User: The target is an HTH tetR-type domain-containing protein.

Target sequence: MDQRLARGARTRRRIARHGVDVASLEGLEGLSIGRLATDLRLSKSGVQTLFKTKENLQLAVAEAAREAFTEAVIRPAGTAPPGPPGRVPPGCAR

Starting minibinder: MEEYLRDLSPEEREEFLDKVEKFRNLARRLKRTPPSGNEETIREFTEEIDKFRIDDYLAALRELIEEDEEQ

A model of the two together, with the target as the first chain:
């Protein structure tokens, strides 16, 4: 397996996480392949190759934002996902 | 949840407020100007924000921060 694919996936994720910071301050209008390439000192063509379209970039940023919100806000505040169904219901003891 | 906020120092409350506001602002921006083709992912993100009851957290944090400033 070519290690270039693994390296590209790590770089893609780094770019998306930076995109969350940009979007949280400037909205989606601040997201562009050129802007993120400049911010991270990457070639514009390299970033274009990783995302291919503005739509894919925006999707990757939205997915990264959801993950970051969970780790940064939801988990520390103690909000847990619902547990599996099938817990002993109230009144199971007769 | 209120117990979590009371355990934070004044500095930690301000940092948490900033994080919560940034994610709320992002969710509002995505609702206002949704990118085409990504509506399902945007909806999932905004629904997670809504389930968290973010406005209640912001109100409680602001009251605690105001109390800190009065001391």
């Amino acid at each position: 397996m070519d290690q270039r694919l693994a390296r590209g996936a790590r770089t893609r994720r780094r770019i998306a996480r930076h995109g969350v910071d940009v979007a949280s301050l400037e909205g989606l209008e601040g997201l562009s392949i050129g802007r993120l390439a400049t911010d991270l000192r990457l070639s514009k063509s390299g970033v274009q190759t990783l995302f291919k379209t503005k739509e894919n970039l925006q999707l990757a940023v939205a997915e990264a934002a959801r993950e970051a919100f969970t780790e940064a806000v939801i988990r520390p505040a103690g909000t847990a996902p619902p547990g599996p169904p099938g817990r002993v219901p109230p009144g199971c003891a007769r | 949840m209120e117990e979590y906020l009371r355990d934070l120092s004044p500095e930690e409350r301000e940092e948490f407020l900033d994080k919560v506001e940034k994610f709320r602002n992002l969710a509002r921006r995505l609702k206002r100007t949704p990118p085409s083709g990504n509506e399902e992912t945007i909806r999932e993100f905004t629904e997670e924000i809504d389930k968290f009851r973010i406005d209640d957290y912001l109100a409680a944090l602001r009251e605690l921060i105001e109390e800190d400033e009065e001391q």

Advisor: All structures and binding changes here are computed predictions, not experimental observations.

User: Binder Glu48, in helix 3, forms a salt bridge with target Arg66. Would you expect Glu48→Asp to destabilise the complex?

Advisor: No, stability likely stays about the same, so the starting design remains the reference. The shorter aspartate keeps the salt bridge, which may explain the tolerance.

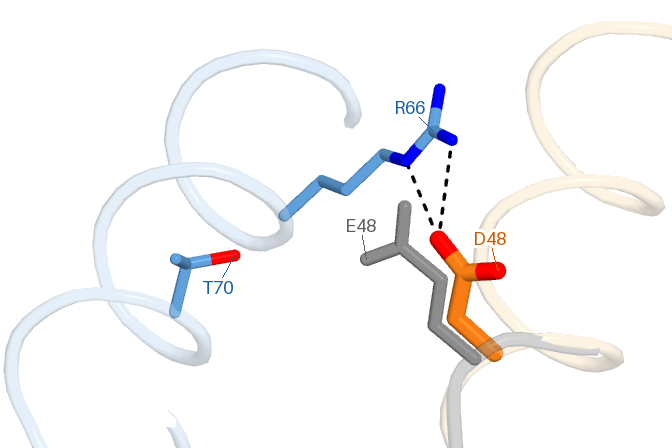
Glu48→Asp near target Arg66 and Thr70, with the old side chain gray, the new one orange and target residues blue. The close-ups each come from a single predicted structure, whose polar contacts are dashed; the discussion ignores those that don't recur across predictions.

User: Binder loop residue Ser36 grazes target Glu55, and Phe45 in helix 3 lies against target Ala65, Arg66 and Phe69. How should Ser36→Pro with Phe45→Arg rank?

Advisor: Below the reference in predicted binding, with no reliable bound arrangement. Placing a positive charge beside target Arg66 could be costly, though the proline may contribute.

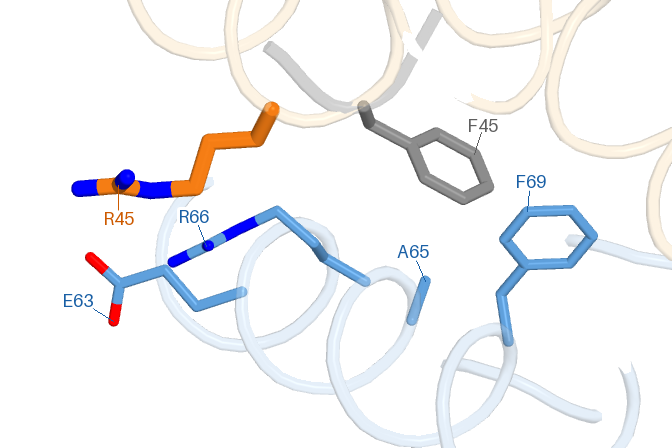
Phe45→Arg overlaid on the earlier pose, near target Ala65, Arg66 and Phe69.

User: Binder Arg29, in helix 2, hydrogen-bonds to the target's Leu25 backbone and touches its Glu26 and Gly27. Binder Ile49 meets target Phe69. Is Arg29→Asn with Ile49→Tyr an improvement or a regression?

Advisor: Neither; predicted binding is on par. Asn29 bonds to the target backbone at Ala23 and Ser24 and still touches Gly27, while Tyr49 stays against target Phe69. The new contacts may roughly replace the old. Neither mutation is kept.

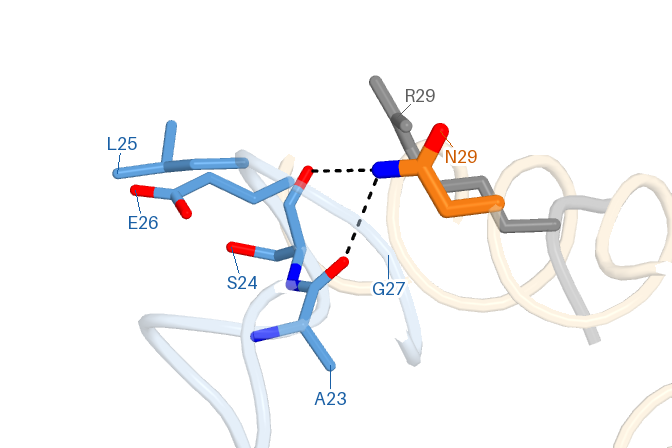
Arg29→Asn beside target Ala23 through Gly27.

User: Binder Thr41, in helix 3, rests on target Leu59 and Ala62. Would Thr41→Ala, together with Glu48→Asp at the salt bridge, destabilise the complex?

Advisor: No, it is likely stabilised, and this becomes the reference. Ala41 only skims those residues, while Asp48 keeps the bridge and packs against target Arg66 and Phe69. Since Glu48→Asp alone is neutral, the smaller residue at 41 probably helps, alone or with it, perhaps by letting the helix settle.

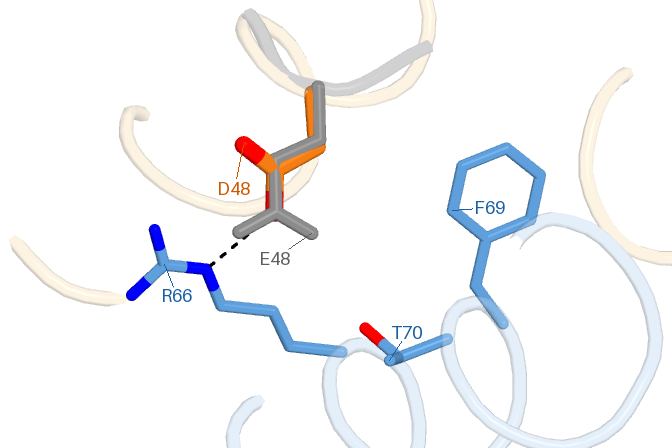
Glu48→Asp near target Arg66, Phe69 and Thr70.

User: Binder Phe23, in helix 2, covers target Ala68, Phe69 and Val73, and Arg29 now bonds to the target's Ser24 and Leu25 backbone. Where does Phe23→Asn with Arg29→Met rank?

Advisor: Far below the reference in predicted binding, without a dependable pose. Asparagine offers little nonpolar surface and methionine's side chain cannot donate hydrogen bonds, so either could be responsible.

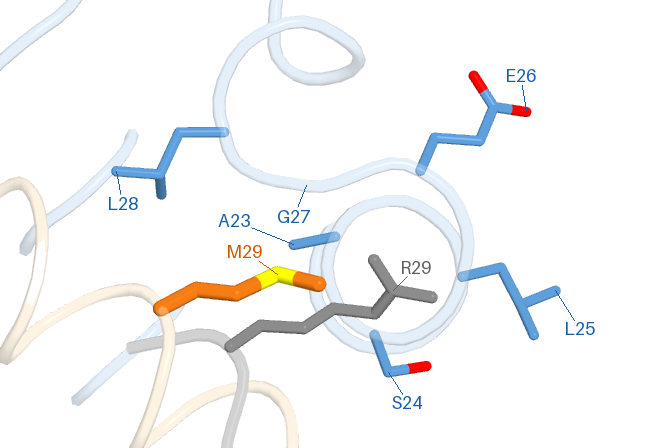
Arg29→Met beside target Ala23 through Leu28.

User: Binder Ala41 hardly reaches target Leu59 and Ala62. Is Ala41→Leu an improvement or a regression?

Advisor: A predicted regression. Leucine contacts both, plus target Glu63, but binder Asn38 loses its bond to the target's Glu55 backbone, and Asp48 its packing on target Arg66. The extra bulk may displace helix 3.

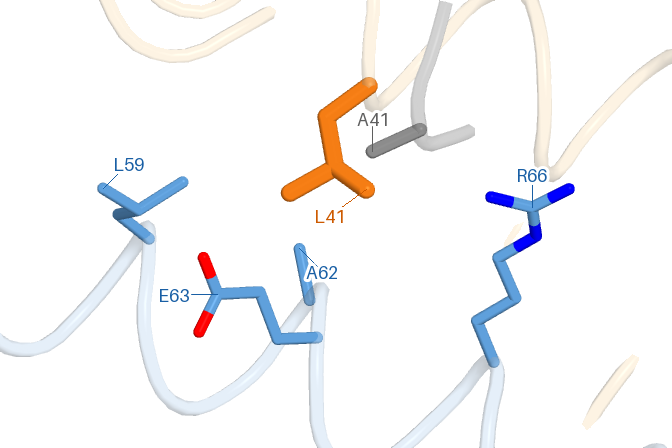
Ala41→Leu among target Leu59, Ala62 and Glu63.

User: Binder Lys22, in helix 2, forms a salt bridge with target Asp21 and touches target Ser24. Tyr57, in binder helix 4, meets target Ala77. Would Lys22→Phe with Tyr57→Thr destabilise the complex?

Advisor: No, it is likely stabilised, and both mutations carry forward. Phe22 lies on target Val20 and Ser24, Thr57 makes no lasting contact, and binder Asn38 gains a hydrogen bond to target Gln58. Covering the nonpolar valine may outweigh the lost salt bridge, but neither mutation is tested alone.

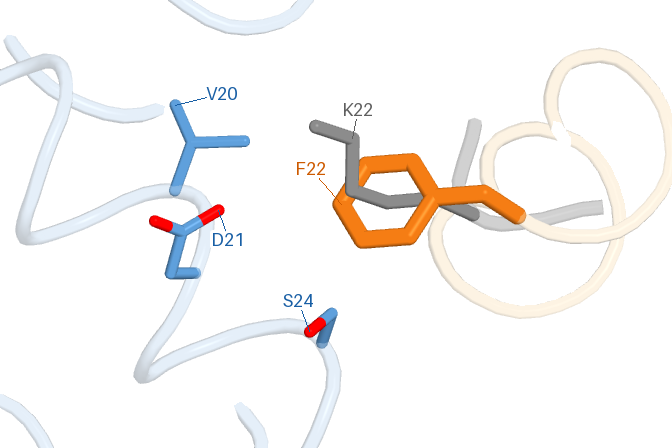
Lys22→Phe near target Val20, Asp21 and Ser24.

User: Binder Ala41 still just brushes target Leu59 and Ala62. How should Ala41→Trp rank?

Advisor: Far below the reference in predicted binding. Tryptophan presses on target Leu59, Ala62 and Glu63, while binder Asn38, Phe45 and Asp48 each lose an interaction. As with leucine, bulk here seems to disrupt contacts along the helix.

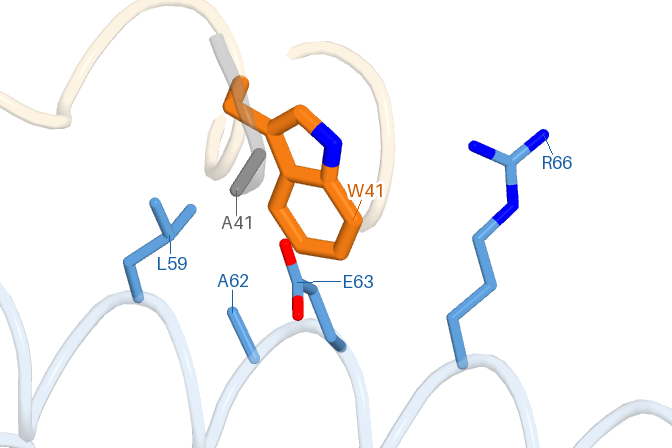
Ala41→Trp among target Leu59, Ala62 and Glu63.

User: Binder Tyr4, in helix 1, touches target Pro76 and Ala77, and Phe45 spans target Ala65, Arg66 and Phe69. Is Tyr4→Leu with Phe45→Val an improvement or a regression?

Advisor: A regression in modelled binding. Leu4 keeps only target Ala77, and Val45 reaches target Ala62 and Arg66 but misses Phe69. The smaller side chains probably cover less surface, though their shares of the loss are unclear.

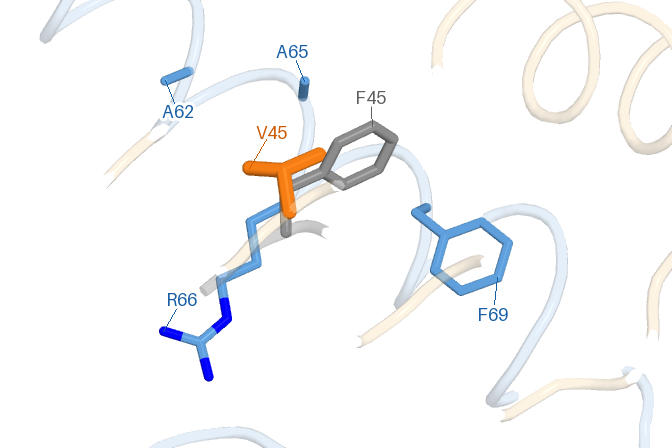
Phe45→Val near target Ala62, Ala65, Arg66 and Phe69.

User: Binder Arg29 lies along target Ser24 and Leu25, bonding to their backbone. Would Arg29→Trp destabilise the complex?

Advisor: Yes, it is likely much less stable. Tryptophan keeps the bond to target Ser24 and touches target Glu26 and Gly27, but the Leu25 bond disappears, and binder Asp48 leaves target Phe69. A rigid ring may fit here less well than flexible arginine.

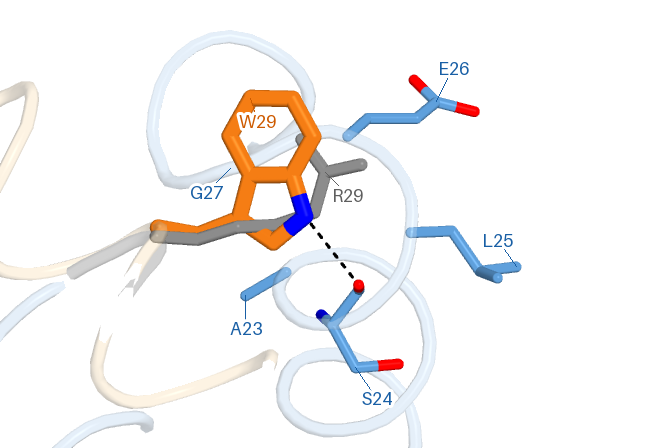
Arg29→Trp beside target Ala23 through Gly27.

User: Binder Asp48 pairs with target Arg66 and packs against target Phe69. How should Asp48→Asn rank?

Advisor: Below the reference in predicted binding. Asparagine loses the salt bridge and scarcely contacts either residue. Its size is nearly the same, so the negative charge is probably what matters.

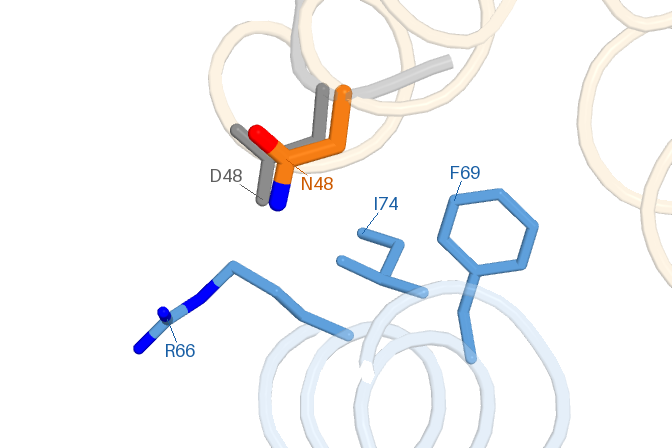
Asp48→Asn near target Arg66, Phe69 and Ile74.

User: In binder helix 2, Phe22 covers target Val20 and Ser24, and Leu26 meets target Ala23 and Ser24. Is Phe22→Arg with Leu26→Gln an improvement or a regression?

Advisor: A large predicted regression, with no trustworthy pose. Making these neighbouring positions polar plausibly removes a hydrophobic patch that seats the helix.

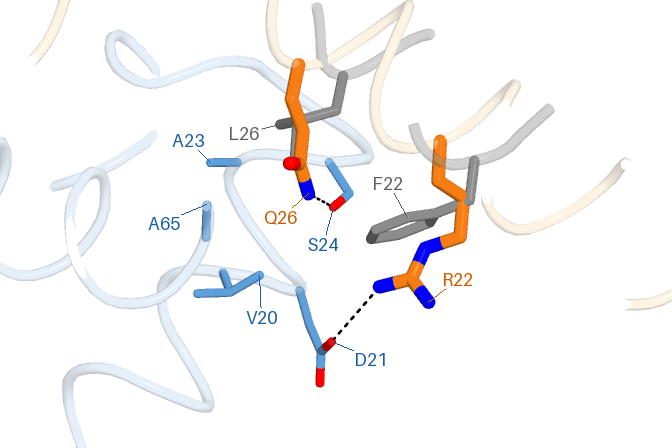
Phe22→Arg and Leu26→Gln near target Val20, Asp21, Ala23 and Ser24.

User: Binder Lys19, in helix 2, grazes target Ala72 and Val73, while Ile54 in helix 4 contacts target Phe69. Would Lys19→Met with Ile54→Glu destabilise the complex?

Advisor: Yes, likely severely, and the binder's placement becomes uncertain. Burying glutamate's charge against target Phe69 is a plausible cause, although the methionine cannot be ruled out.

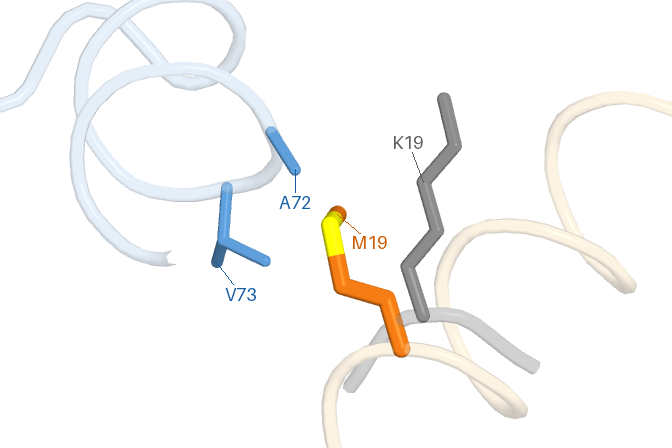
Lys19→Met overlaid on the earlier pose, near target Ala72 and Val73.

User: Binder Arg29 bonds to target Ser24 and Leu25, and Phe52 in helix 3 touches target Phe69, Val73, Ile74 and Ala77. Where does Arg29→Asn with Phe52→Leu rank?

Advisor: Below the reference in expected binding. Asn29 retains only the bond to target Ser24, and Leu52 reaches only target Phe69 and Ile74. Either shrunken footprint could account for the decline.

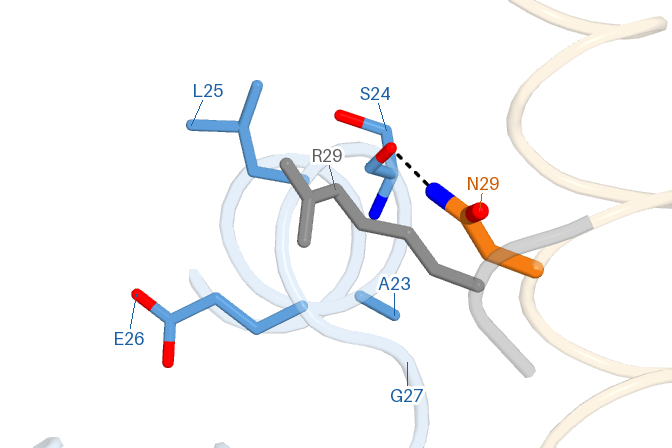
Arg29→Asn near target Ser24, Leu25 and Gly27.

User: Binder Phe16, in helix 2, rests on target Val73. Is Phe16→Tyr an improvement or a regression?

Advisor: A predicted improvement, and the new reference. The ring keeps its packing and gains a hydrogen bond to the target's Val73 backbone, presumably through the added hydroxyl. That apparently outweighs binder Arg29 losing its bond to target Leu25 and Phe52 leaving target Ala77.

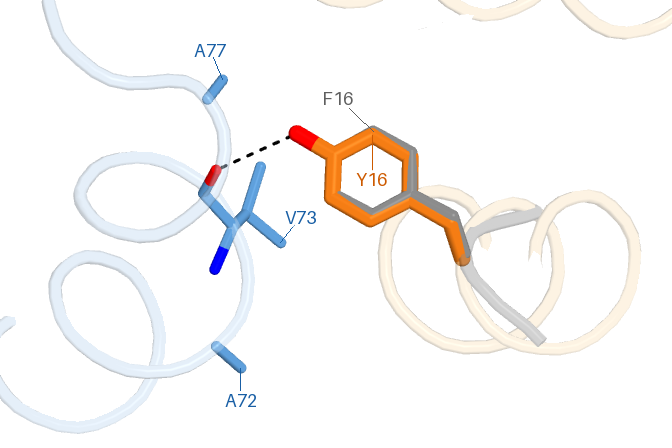
Phe16→Tyr near target Ala72, Val73 and Ala77.

User: Binder Tyr4 lies on target Pro76 and Ala77, and Asn38 in helix 3 hydrogen-bonds to target Gln58. Would Tyr4→Phe with Asn38→Thr destabilise the complex?

Advisor: No, it is likely stabilised greatly, and both mutations are kept. Phe4 holds the same contacts, while Thr38 and binder loop residue Pro35 now pack against target Leu28 and Gln58. This cluster may more than repay the lost hydrogen bond, though neither mutation can take sole credit.

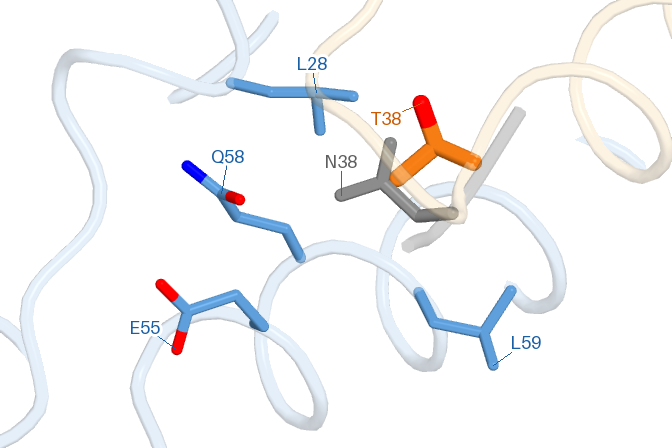
Asn38→Thr near target Leu28, Gln58 and Leu59.

User: Binder Arg29 now bonds to the target's Ser24 backbone and touches its Gly27. How should Arg29→Asn alone rank?

Advisor: Below the reference in predicted binding. Asparagine keeps the bond but misses target Gly27, which it does touch in the neutral variant with Ile49→Tyr. Arginine's reach may help, provided it comes with flexibility, since tryptophan also gets there yet fares poorly.

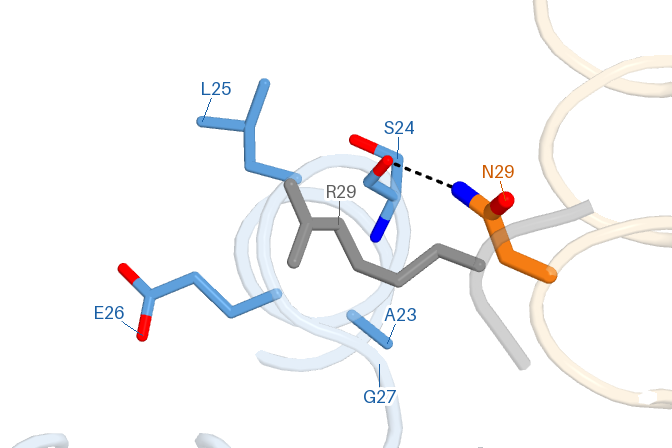
Arg29→Asn beside target Ala23 through Gly27.

User: Which design is best overall?

Advisor: The one carrying Tyr4→Phe, Phe16→Tyr, Lys22→Phe, Asn38→Thr, Thr41→Ala, Glu48→Asp and Tyr57→Thr. It is predicted to bind far better than the start, with a confidently modelled interface.

Its sequence: MEEFLRDLSPEEREEYLDKVEFFRNLARRLKRTPPSGTEEAIREFTEDIDKFRIDDTLAALRELIEEDEEQ

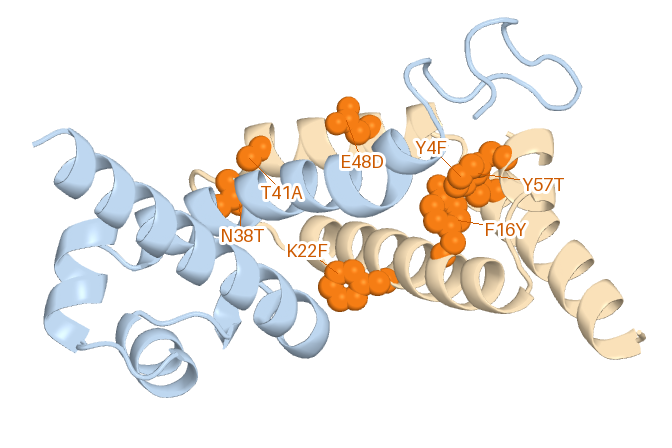
The final complex, with the target pale blue, the binder pale orange and the changed side chains as orange spheres.

User: What does this target want from a binder?

Advisor: The predictions favour a nonpolar face around target Phe69 and Val73, built from binder Phe23, Phe45, Phe52 and Ile54, with Phe4 on target Pro76 and Ala77. Binder Phe22 and Leu26 cover the target's Val20 to Ser24 stretch, while Pro35 and Thr38 meet target Leu28 and Gln58. These preferences rest on paired mutations, so they are less certain individually.

Single mutations support tyrosine at binder position 16 and arginine at 29 for bonding to the target backbone, a small residue at 41, and an acid at 48 facing target Arg66. The predictions disfavour bulk at 41, tryptophan at 29, a neutral amide at 48, and variants that shrink the interface's aromatic rings or put polar groups into its hydrophobic patches.